# Side-chain replacements in a minibinder against ImuA

The target was translesion DNA synthesis-associated protein ImuA from Alcaligenaceae, possibly a single domain of it.

Target sequence: MPSPEQIHPALWRATQLARGVARSLPTGHPTLSAELPDGGWPLGSLIELLAPQPGIGEIRLLRPALAQLETRRPIALVQPPHAPHIASWMSWRLDPRQLLWVAPEKPLDALWAAEQILKNGSCGALLCWLPHVRPESLRRLHLAAQASDLLFVALRPASAAQHATPAPLRLALAPAPGGLSVHIL

Starting binder sequence: GKSRRKITVYAPEPSVEPDPDNPKAVRITMGGTEITLPLPGDSEKAKLTITKYERLSDDLIRVTAVVEAQ

All structures and outcomes were computed, not measured, with each effect judged by comparing predicted interfaces.

## The binder's strands

The starting binder served as the template. Replacement p.Thr36Asp altered a strand 4 residue that only grazed target Asn120. The design was expected to be a weaker binder and was dropped. Asp36 brushed target Gln116 and Asn120, while binder Leu60 lost its packing. Aspartate favors strands less than threonine does, which may have contributed.

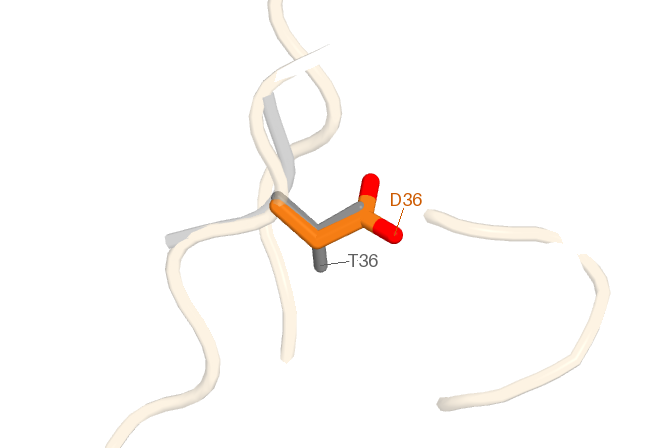
Binder p.Thr36Asp, with no target residue close enough to draw; close-ups show old side chains in gray, new ones in orange and target residues in blue. Dashes in these pictures mark polar contacts in a single prediction; the description keeps to bonds found in a majority of the models.

Binder Tyr10, on strand 1, packed against target Pro84 and Trp101 and paired with the Trp101 backbone. With p.Tyr10Glu, the modelled interaction became much weaker. Glutamate kept the Trp101 contacts but lost Pro84, suggesting that a charged chain could not substitute for an aromatic ring on this nonpolar surface.

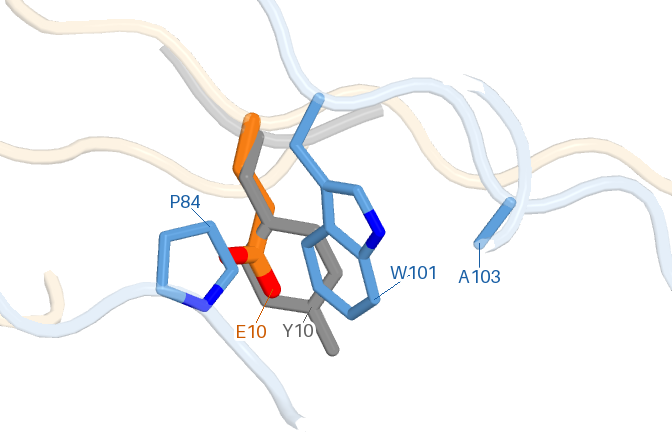
Binder p.Tyr10Glu with target Pro84, Trp101 and Ala103.

On strand 3, p.Met30Leu replaced a side chain that lay against target Pro74 and Leu100. This was predicted to destabilize the complex greatly. Leu30 retained only Pro74, and the binder shifted, changing the backbone partners of strand 1. Methionine's longer, unbranched chain was probably needed to span the site.

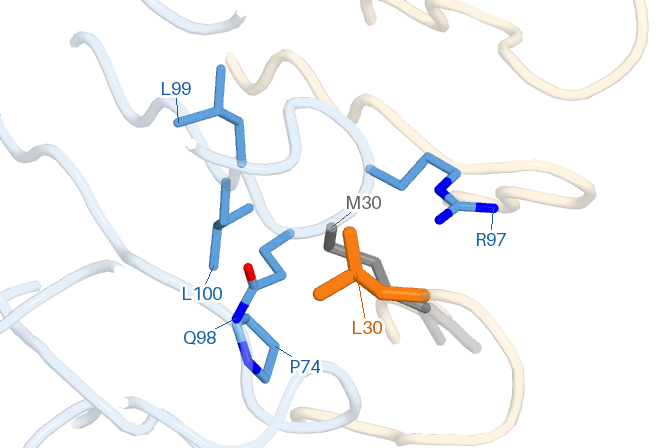
Binder p.Met30Leu with target Pro74, Arg97, Gln98, Leu99 and Leu100.

Replacement p.Ile7Val shortened a strand 1 residue touching target Val102 and Pro104. The modelled interaction was essentially unchanged, and the template was retained. Valine lost Val102 but kept Pro104, so a smaller branched, nonpolar residue apparently sufficed.

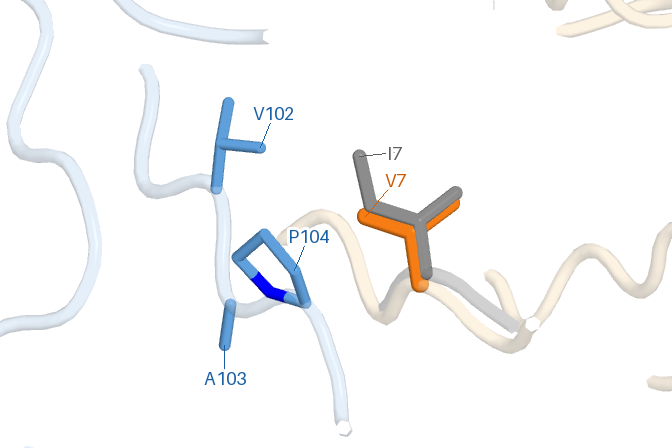
Binder p.Ile7Val with target Val102, Ala103 and Pro104.

Binder Ile28, on strand 3, rested on target Leu100. The p.Ile28Asp design was far less likely to bind, by the model. It could not be placed reliably on the target, plausibly because a carboxylate is costly to bury against leucine.

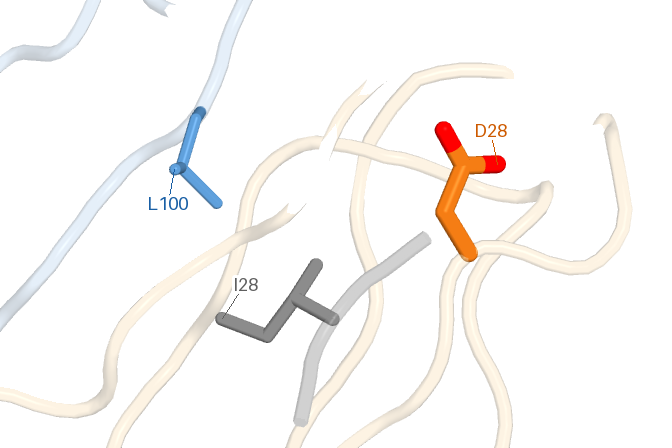
Binder p.Ile28Asp, laid onto the template's pose, with target Leu100.

In p.Leu37Asn, an amide replaced the strand 4 leucine that contacted target Val102 and Gln116. A much weaker binder was expected. The arrangement of the complex was uncertain, and the likely cause was the loss of nonpolar packing between the target's strand and helix.

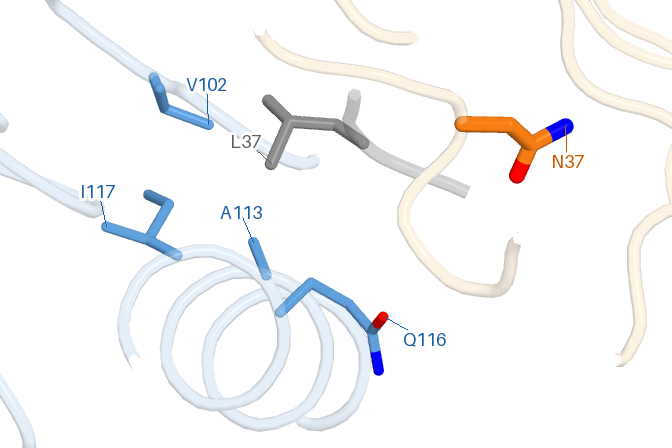
Binder p.Leu37Asn, laid onto the template's pose, with target Val102, Ala113, Gln116 and Ile117.

Also on strand 4, p.Ile35Met changed a residue nestled against target Pro74 and Cys123. The modelled interaction weakened sharply. Met35 reached target Leu100, Ile117 and Asn120 instead, while binder Ile28 lost Leu100 and binder Ile7 lost target Pro104. The longer chain may have displaced neighboring packing.

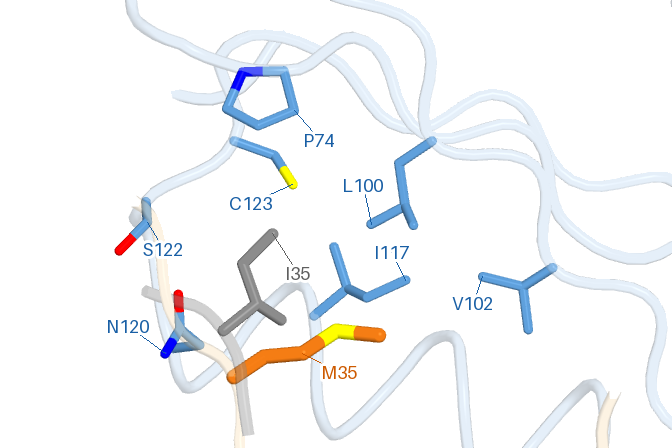
Binder p.Ile35Met with target Pro74, Leu100, Val102, Ile117, Asn120, Ser122 and Cys123.

Binder Thr8, on strand 1, formed a backbone hydrogen bond with the backbone of target Ala103. The p.Thr8Asn design was about as likely to bind as the template, by the model, and was not adopted. The binder slid so that Asn8 paired with and packed on target Trp101. Backbone pairing thus survived in another register, perhaps explaining the tolerance.

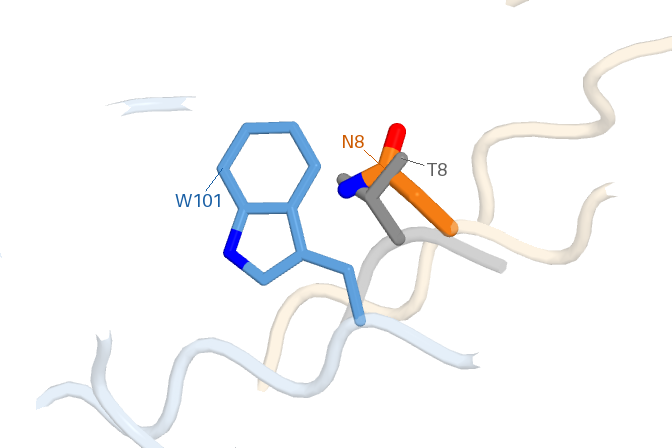
Binder p.Thr8Asn with target Trp101, the old binder laid onto the new pose.

## The binder's loops

Replacement p.Pro40Tyr lay in the loop after strand 4, where proline touched target Trp112. It was predicted to stabilize the complex, and this design became the template. Tyr40 packed on target Leu108 as well as Trp112, and its backbone hydrogen-bonded to target Asp109. The large ring probably covered more of the helix's nonpolar surface.

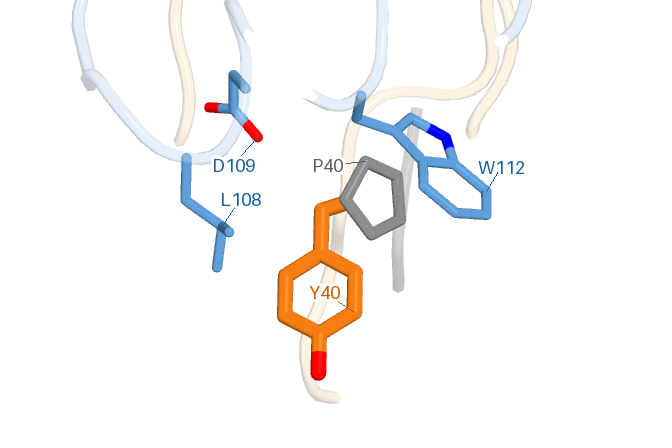
Binder p.Pro40Tyr with target Leu108, Asp109 and Trp112.

In that template, binder Pro12 sat in the loop after strand 1, against target Pro96, Arg97 and Leu99. The p.Pro12Ala design was expected to be a stronger binder and became the next template. Alanine touched only Arg97, while binder Asp59 gained contact with Pro96. The contacts did not readily explain the gain, although a less constrained loop may have helped.

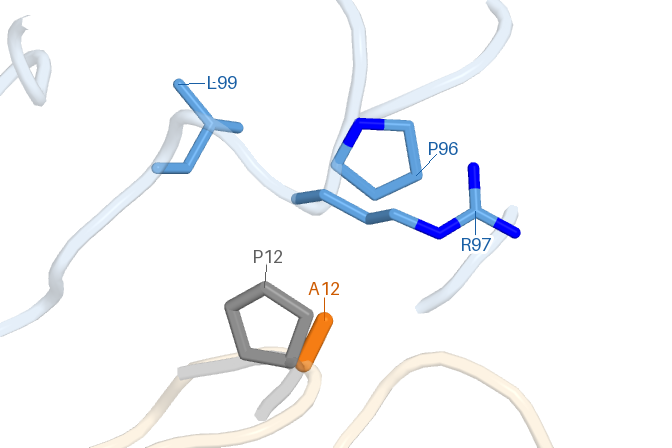
Binder p.Pro12Ala with target Pro96, Arg97 and Leu99.

## Strand 4 and the sheet around it

Binder Leu37 now contacted target Val102 and Ala113. Replacement p.Leu37Phe was predicted to destabilize the complex severely. The ring lay against target Ala113, Gln116 and Ile117 but missed Val102. Together with the asparagine result, this suggested that the site demanded a particular shape as well as nonpolar character.

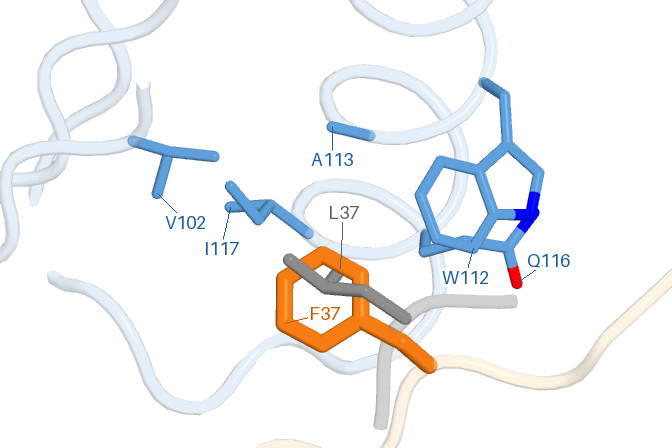
Binder p.Leu37Phe with target Val102, Trp112, Ala113, Gln116 and Ile117.

Binder Thr33, on strand 4, touched target Pro74 and Ser122. After p.Thr33Leu, the design was much less likely to bind, by the model. Leucine packed on target Arg72 and Pro74 but left Ser122, and binder Leu37 lost target Val102. This partly polar spot may have suited a small hydroxyl-bearing residue better.

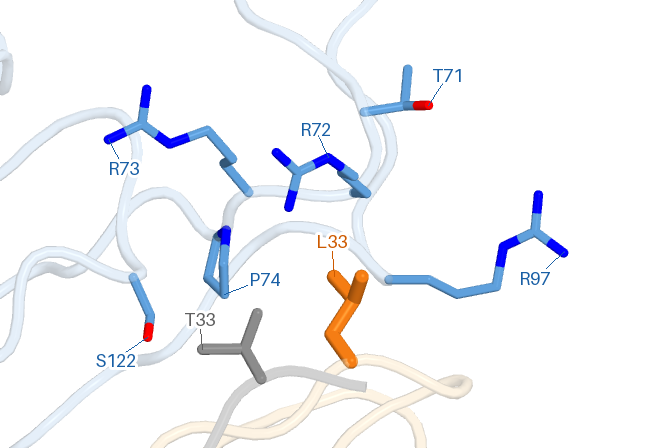
Binder p.Thr33Leu with target Thr71, Arg72, Arg73, Pro74, Arg97 and Ser122.

Replacement p.Leu37Gly removed the binder side chain that packed on target Val102 and Ala113. The design was expected to be a far weaker binder. No dependable placement emerged; glycine presumably left the site empty and loosened the strand.

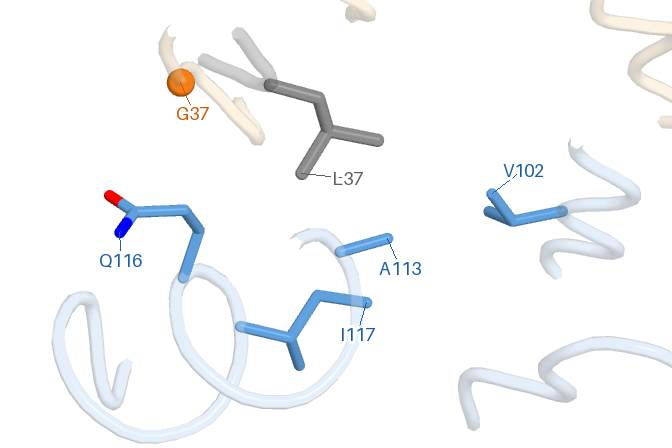
Binder p.Leu37Gly, laid onto the template's pose, with target Val102, Ala113, Gln116 and Ile117.

With p.Leu37Gln, a longer polar chain took the place of the same leucine beside target Val102 and Ala113. The modelled interaction was again much weaker, and the binder's position was unresolved. Comparable bulk apparently could not compensate for an amide in a nonpolar site.

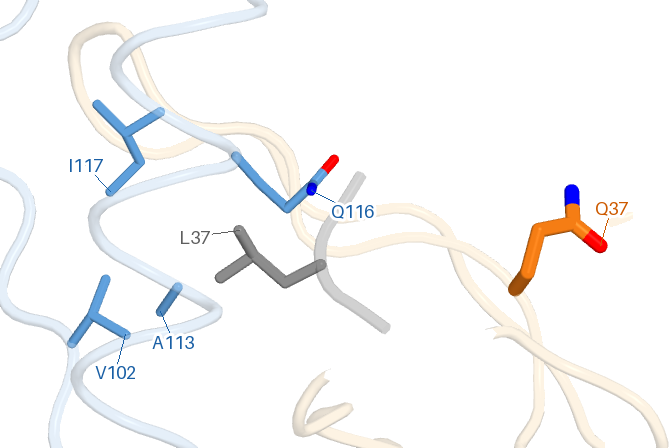
Binder p.Leu37Gln, laid onto the template's pose, with target Val102, Ala113, Gln116 and Ile117.

On strand 1, p.Ala11Gly altered a residue in faint contact with target Leu99 and Leu100. Marked destabilization of the complex was predicted. Glycine grazed only Leu99, and binder Leu37 lost target Val102. So small a local change hardly accounted for the effect, but added flexibility may have unsettled the strand.

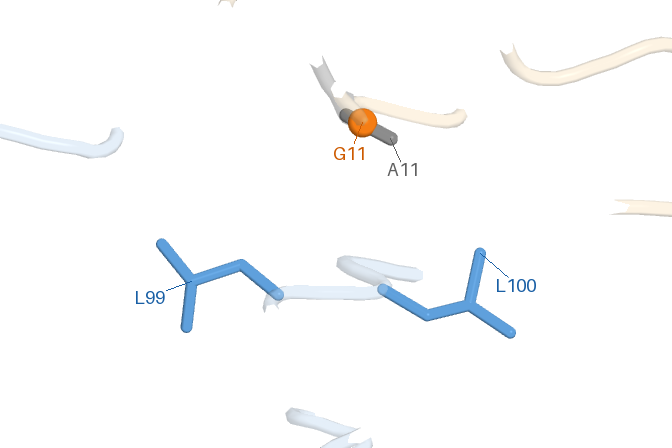
Binder p.Ala11Gly with target Leu99 and Leu100.

Binder Leu60, on strand 6, leaned on target Pro84. The p.Leu60Val design was less likely to bind, by the model, so the template stood. Valine touched target Trp89 instead, possibly because it was too short to maintain the Pro84 contact.

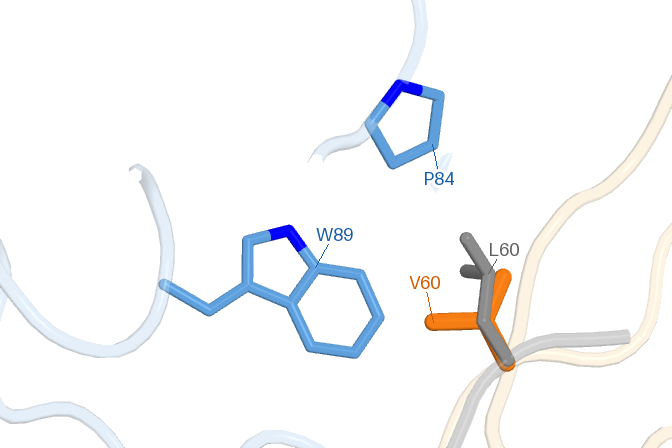
Binder p.Leu60Val with target Pro84 and Trp89.

Replacement p.Pro38Thr changed a strand 4 residue that packed on target Gln116. The modelled interaction became stronger, and the replacement was kept. The Thr38 backbone hydrogen-bonded to target Trp112 and Gln116. Binder Arg5 and Ile7 also reached Trp112, and binder Arg4 formed a salt bridge with target Glu105, although binder Leu37 left target Val102 and Ala113. Restoring the backbone NH that proline lacks probably helped the strand bond to the helix.

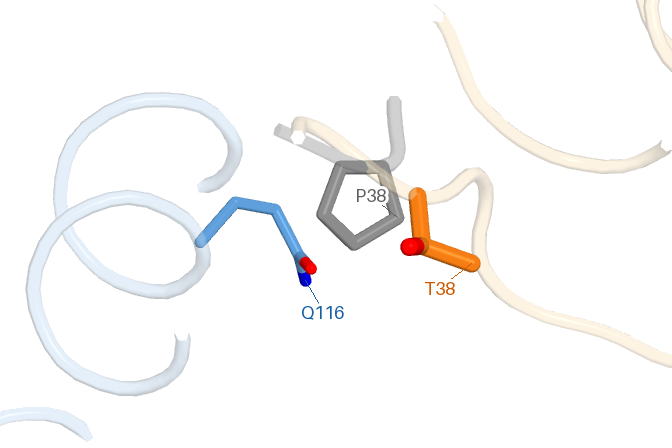
Binder p.Pro38Thr with target Gln116, the old binder laid onto the new pose.

## The assembled interface

The best design carried p.Pro12Ala/p.Pro38Thr/p.Pro40Tyr. It had a confidently predicted interface and was expected to be a much stronger binder than the starting sequence.

Final binder sequence: GKSRRKITVYAAEPSVEPDPDNPKAVRITMGGTEITLTLYGDSEKAKLTITKYERLSDDLIRVTAVVEAQ

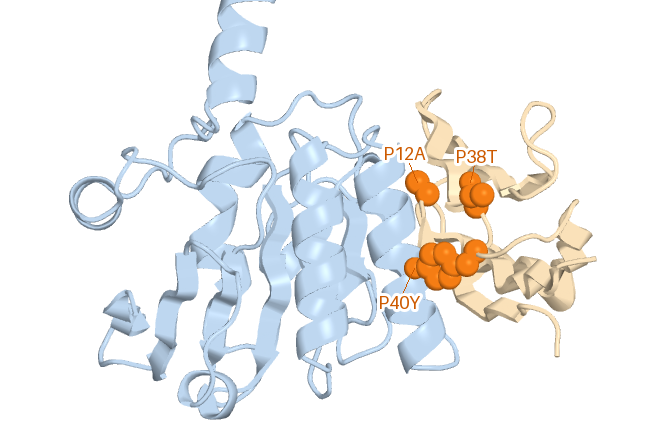
The final complex, with the target in pale blue, the binder in pale orange and side chains differing from the start as orange spheres.

The predictions favored a binder whose strand 1 paired, through Lys6, Thr8 and Tyr10, with the backbone of target Glu105, Ala103 and Trp101. Alongside, binder Arg4 and Arg5 formed salt bridges with target Glu105 and Asp109. Packing called for an aromatic ring at binder position 10, methionine at 30, leucine at 37 and 60, and a branched nonpolar residue at 7. Isoleucine was preferred at 28 and 35, although neither packed on the target in the final model.

Target Trp112 became a hub, engaging binder Arg5, Ile7 and Leu37 through Tyr40. Tyr40 ended up also packing on target Arg140 and hydrogen-bonding to target Glu115. The model favored this tyrosine, threonine at binder positions 33, 36 and 38, and alanine at 11 and 12. It disfavored acidic residues at 10, 28 and 36, glycine at 11 or 37, polar or aromatic residues at 37, proline at 12, 38 and 40, and nonpolar swaps that altered reach or shape at 30, 35 and 60.